# Mutating a minibinder against a Myb-like domain-containing protein

The target was a Myb-like domain-containing protein.

Target sequence: MEPDKNVLKQYISIKREIEAEEARINKLQNEIDWMKPTEREVTDVVTKGKRGKKPLGICIIHGNGDYQDINKKRAELRERKAKKELHVVTLEKKVIDVETYIYSLEESDLRNILMYSCVDGLNWKEVAEAMGEGYTEEACKKKFSRFMKQITTK

Starting binder: GLSEPYLFRVVKNVLYVYLTDFEDPTREDIIEGLKLMKREVSRDRKYKGFEEFVDEIERLIDEAIRYLQ

A model of the two together, with the target as the first chain:
Amino acid sequence: MEPDKNVLKQYISIKREIEAEEARINKLQNEIDWMKPTEREVTDVVTKGKRGKKPLGICIIHGNGDYQDINKKRAELRERKAKKELHVVTLEKKVIDVETYIYSLEESDLRNILMYSCVDGLNWKEVAEAMGEGYTEEACKKKFSRFMKQITTK
Amino acid sequence: GLSEPYLFRVVKNVLYVYLTDFEDPTREDIIEGLKLMKREVSRDRKYKGFEEFVDEIERLIDEAIRYLQ
């Protein structure tokens, strides 16, 4: 197939969607984790009243809207993880096409920046380190952004 | 171009990720995961060139649901 800049644009779009889902997954996981410790502490306060005895249970966690909220968030988390996995698997099918497009580019610095950033998934600090002496995070990011602007069809 | 082993692996992997939170998933839990996958893959038609992938995945999901019912 002839090199097609749309392959790279689609790959980057899908990868950004994966990153967005990953961020939502992490945020949602943290929310669930915060609810668990707080609910235990509330349960301990509500259930005591006996001298020298442990709190009797965790019934508040199971008996009100806080329990329903946790289950709803866990269901959402499960669904977002499945959605992310679908995109990860579809992205793997496109990798060879993306590499072929990148290798068709004439400028070697650009090829390397695109491979490190898009295929290897390095952040801009890591890209600059991989590029070596004379490359800063800012320079690599600007070169990437300028190229992406060039290939936008509108 | 899409191979049946690859398409089957896509469905299986996504379903496994969905089912990870269940201790003992029922047949209905599996069907719900398949329905979710079908809804999400249908949205991927917005990516140019994905129409065949979406069609084939949806076909496999429909077959799996029929088998489980």

Every structure and binding outcome here is a computed prediction, with no laboratory measurement behind it.

## Helix 1 and other contact positions

The first variant was V10K+Y18E+D44V. The binder's V10 lay against target V89, its Y18 against target R78 and A82, and its D44 hydrogen-bonded to target H87. Predicted binding was greatly reduced, and the binder could not be placed reliably. Putting charges into two packing positions was a plausible cause, though the three mutations were not separated.

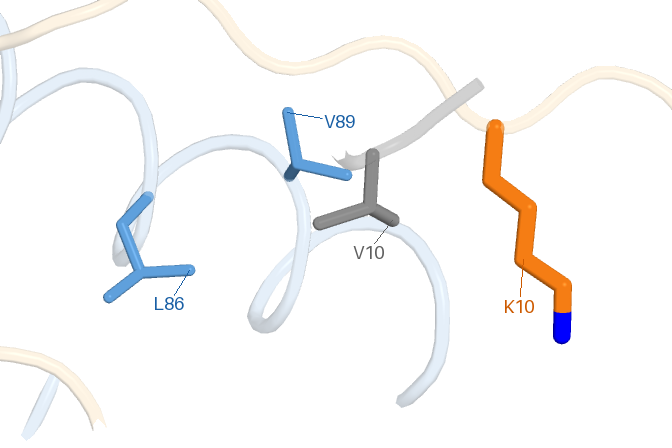
V10K overlaid on the parent pose near target L86 and V89, with the old side chain gray, the new one orange and target residues blue. Dashes in these pictures mark polar contacts in a single prediction; the text follows the consensus of the predictions, so the two can differ.

L2A+Y18E paired the same glutamate with a shortening of L2, which touched target K93. This variant was predicted to bind far worse, with no dependable binding mode. Suspicion fell on the shared Y18E.

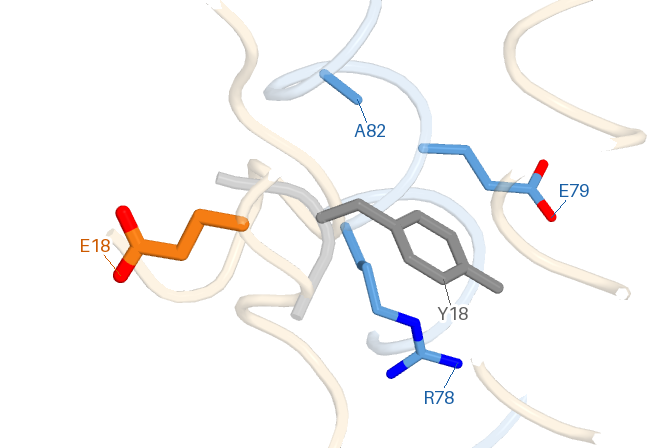
Y18E overlaid on the parent pose beside target R78, E79 and A82.

In V17D+Y18Q+F53S, the tyrosine changed along with V17, which rested on target K81 and E85, and F53, which met target T90. The set was predicted to weaken binding and left the docking uncertain. Three polar replacements probably removed useful nonpolar surface.

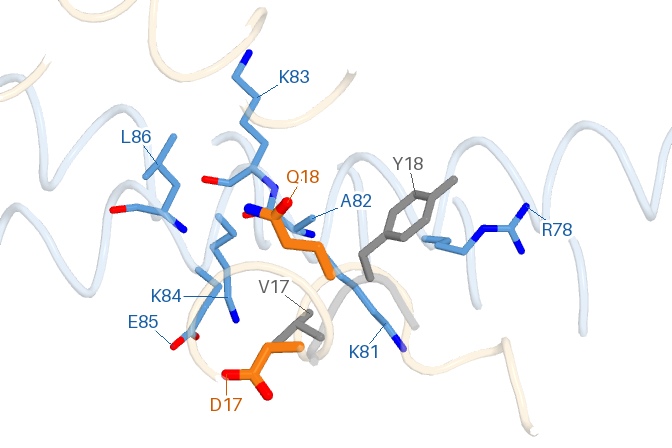
Y18Q and V17D on the parent pose, with target residues including R78, K81, A82 and E85.

V14P+Y18K combined a lysine at position 18 with replacement of V14, which nestled among target A82, E85 and L86. The result was expected to be a weaker binder, and its placement was unresolved. Proline may have distorted helix 1, but losing the tyrosine could also have been responsible.

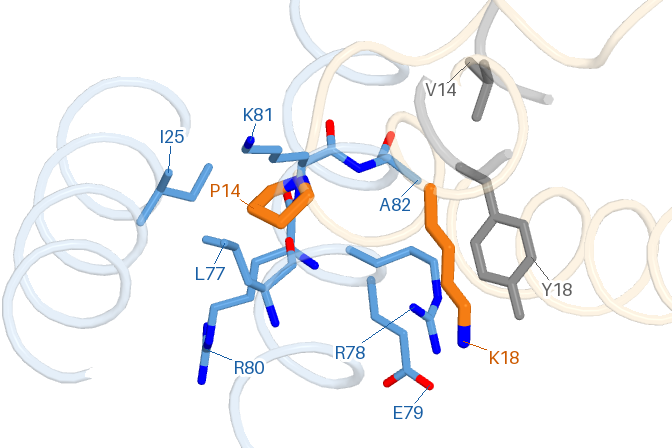
Y18K and V14P on the parent pose, with target I25 and L77 through A82.

V17S altered only the valine lying against target K81 and E85. It was predicted to be deleterious. No trustworthy complex emerged, but a hydroxyl would likely suit the hydrocarbon stems of those charged residues less well than valine did.

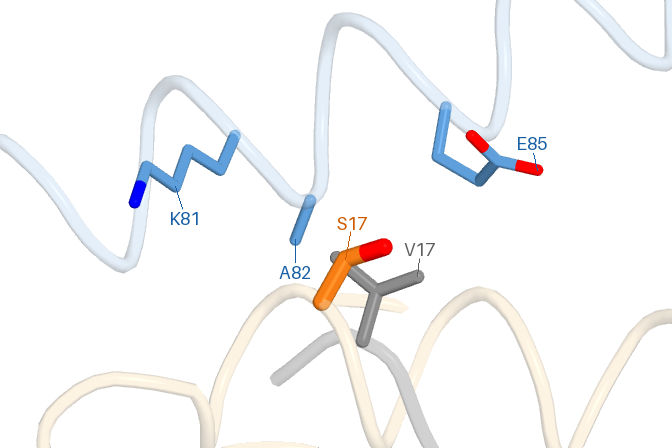
V17S with target K81, A82 and E85.

Next came L2R+V10E+Y47I. L2 and V10 touched target K93 and V89 respectively, while Y47 leaned on target I14 and hydrogen-bonded to target E17. Predicted binding fell sharply, leaving no reliable contacts to inspect. A carboxylate facing the nonpolar target V89 was one of several possible causes.

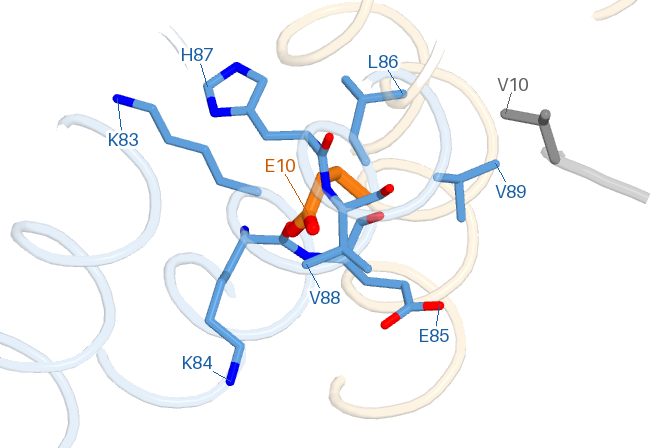
V10E overlaid on the parent pose along target K83 through V89.

D44N exchanged the helix 2 aspartate, hydrogen-bonded to target H87, for its neutral amide. The variant was predicted to bind worse and had no well-defined position on the target. Since asparagine can also form hydrogen bonds, the contacts offered no clear explanation.

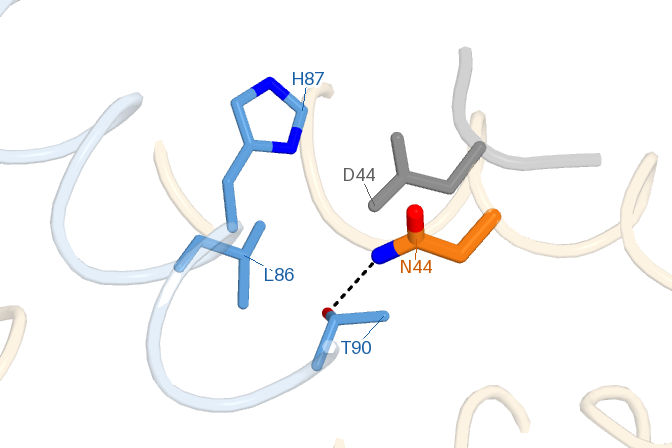
D44N with target L86, H87 and T90.

Y18D changed only the ring that lay over target R78 and A82. It was predicted to weaken binding severely, and the complex became uncertain. Aspartate might in principle pair with arginine, so the result suggested that this site needed tyrosine's broad surface more than an opposite charge. The starting binder was still the parent sequence.

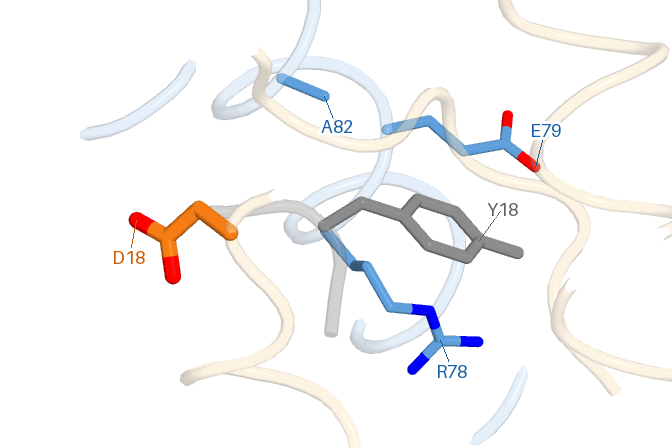
Y18D overlaid on the parent pose with target R78, E79 and A82.

## Helices 2 and 3

L36F enlarged a helix 2 leucine that touched target E79. Predicted binding improved, and this variant became the parent sequence. The phenylalanine kept that contact and also reached target A82, probably filling space beside the small alanine. Elsewhere, binder F53 gained contact with target K93, while binder E40 lost its salt bridge to target K83.

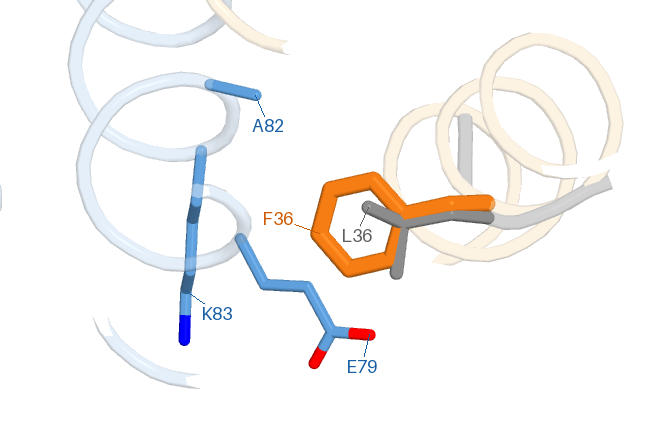
L36F with target E79, A82 and K83.

F36L+F50Q restored the leucine and replaced F50, a helix 3 ring set against target I14, T90 and K94. The pair was predicted to be strongly deleterious, with no credible docked arrangement. The reversion presumably cost something, and a polar glutamine at position 50 may have added to the loss.

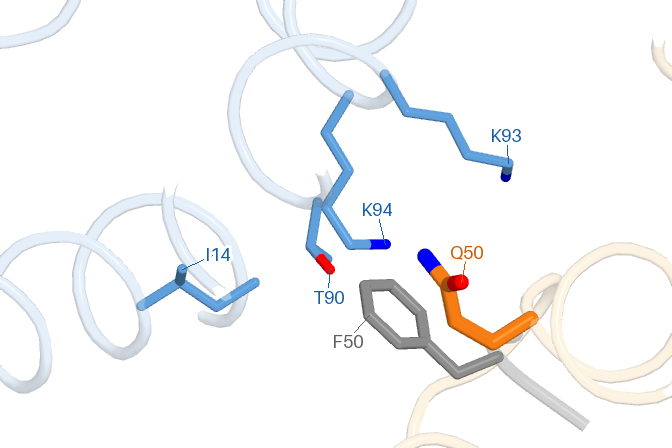
F50Q with target I14, T90, K93 and K94.

D44S+F53W changed an aspartate that by then hydrogen-bonded to target T90, and the phenylalanine beside target K93. This variant was expected to be a much stronger binder, and both mutations entered the parent sequence. S44 only grazed target T90, W53 stayed against target K93, and binder F50 now reached that lysine too. The binder lost L2's contact with target K93 and the polar links from K46 and Y47 to target E17. These shifts did not readily explain so large a gain, and neither mutation was tested alone.

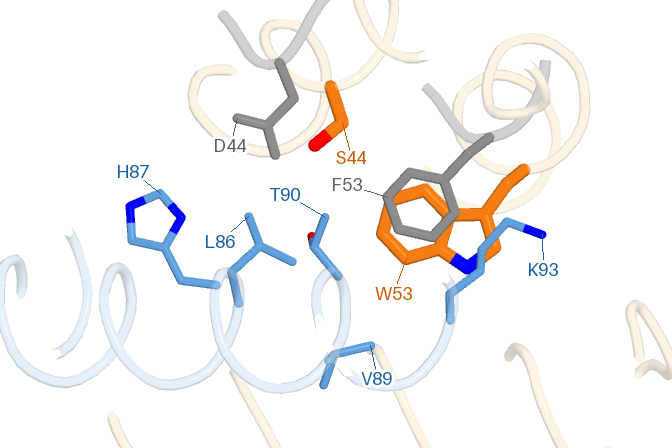
F53W and D44S with target L86, H87, V89, T90 and K93.

In E40R+F50M, the outgoing glutamate lay against target K83 and the outgoing ring against target T90, K93 and K94. Predicted binding was much reduced, and the binder's orientation was doubtful. Arginine may have been repelled by target K83, or flexible methionine may have been a poor substitute for a flat ring.

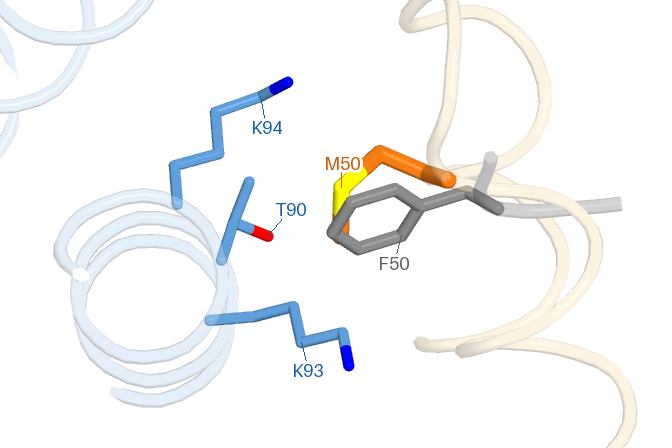
F50M with target T90, K93 and K94.

F36L, on its own this time, removed the ring spanning target E79 and A82. It was predicted to bind far worse. Leucine retained only the E79 contact, supporting the idea that reaching target A82 was what made phenylalanine valuable. The parent sequence kept F36.

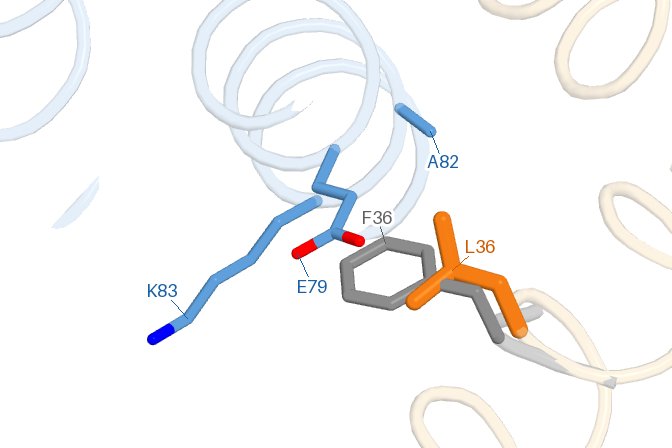
F36L with target E79, A82 and K83.

## The ends of helix 1 and position 53

T20S removed a methyl group from a threonine that made no persistent contact with the target. It was predicted to be neutral and was not retained. The serine found no lasting partner either.

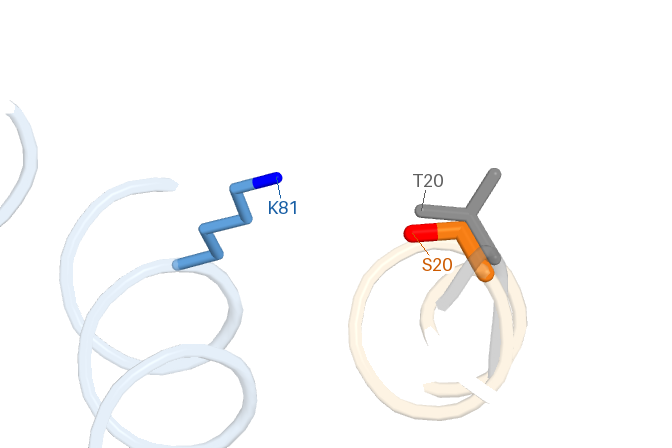
T20S near target K81.

V17A+T20S+W53F combined that serine with smaller replacements for V17, against target K81 and E85, and W53, against target K93. Together they were predicted to strengthen binding, giving a new parent sequence. A17 kept both neighbors, S20 hydrogen-bonded to target K81, and F53 touched target V89 as well as K93. Binder Y47 also picked up target K94. Alanine may have let the serine approach its partner while keeping position 17 nonpolar, although a contribution from W53F could not be excluded.

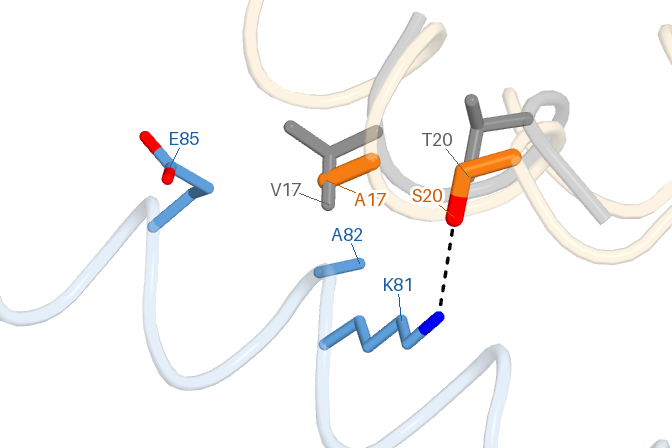
V17A and T20S with target K81, A82 and E85.

Y6V+F53W replaced a tyrosine that only brushed target V89 and K93, and enlarged the ring resting on those same residues. Predicted binding was essentially unchanged, so the parent sequence stood. V6 had no stable contact, W53 kept both partners, and binder E40 lost contact with target L86. Unless the effects cancelled, Y6 was dispensable and either ring served at position 53.

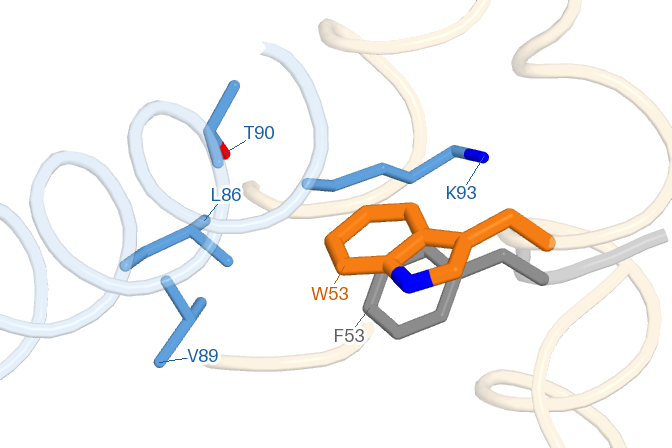
F53W with target L86, V89, T90 and K93.

A17L+F22W added bulk at the alanine beside target K81 and E85, and at a loop phenylalanine lying on target R78. The variant was expected to be a far weaker binder. L17 now met target A82 and E85, while W22 stayed on target R78. Binder Y18 traded its packing against target R78 and A82 for a backbone hydrogen bond to R78. Binder S20 lost its bond to target K81, and binder K48 gained a backbone hydrogen bond to target K94. One or both larger side chains had probably pushed helix 1 out of its close fit.

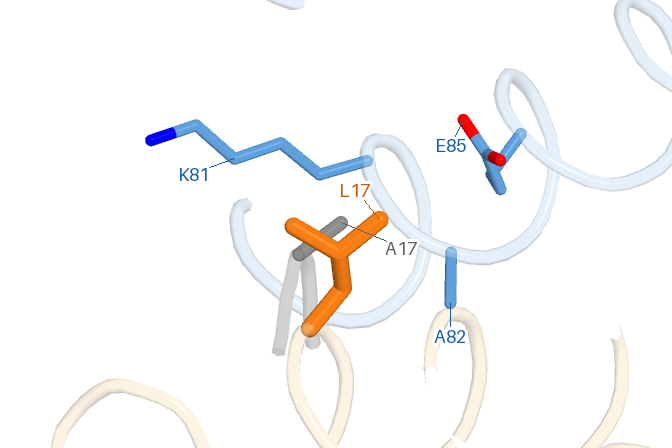
A17L with target K81, A82 and E85.

## The whole interface

The best design came from the V17A+T20S+W53F variant and differed from the start by V17A+T20S+L36F+D44S. It was predicted to bind far better than the starting binder, with a confidently modelled interface.

Final sequence: GLSEPYLFRVVKNVLYAYLSDFEDPTREDIIEGLKFMKREVSRSRKYKGFEEFVDEIERLIDEAIRYLQ

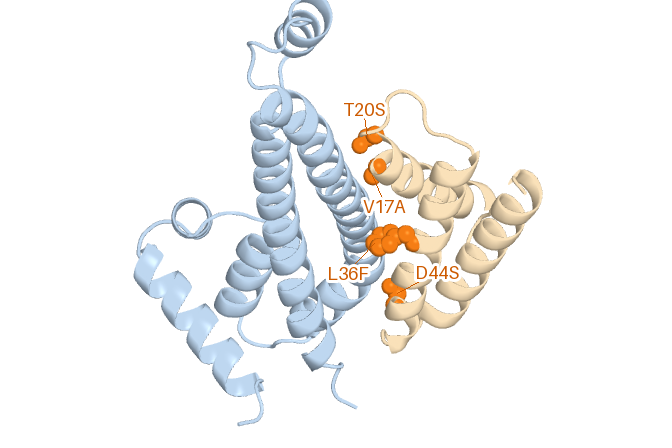
The final complex, with the target pale blue, the binder pale orange and side chains that differ from the start as orange spheres.

The predictions favored a binder that covered the target helix from R78 to K94 with nonpolar and aromatic side chains, even where the target residues were charged. The clearest cases were binder Y18, over target R78, E79 and A82, and binder F36, over target E79 and A82. Support for V10 against target V89, V14 against target A82, E85 and L86, and the Y47 and F50 rings near target T90 and K94 came only from combined mutations. Position 53 appeared to accept phenylalanine or tryptophan.

Elsewhere the predictions favored small residues: a nonpolar one at position 17, accompanied by a serine at 20 able to bond to target K81. Serine at 44 belonged to a favorable pair, whereas asparagine there was unfavorable. The changes to avoid were polar residues at 17 and loss of the rings at 18 or 36, and, less certainly, charges at 10, proline at 14, arginine at 40, loss of the ring at 50, and added bulk at 17 and 22 together.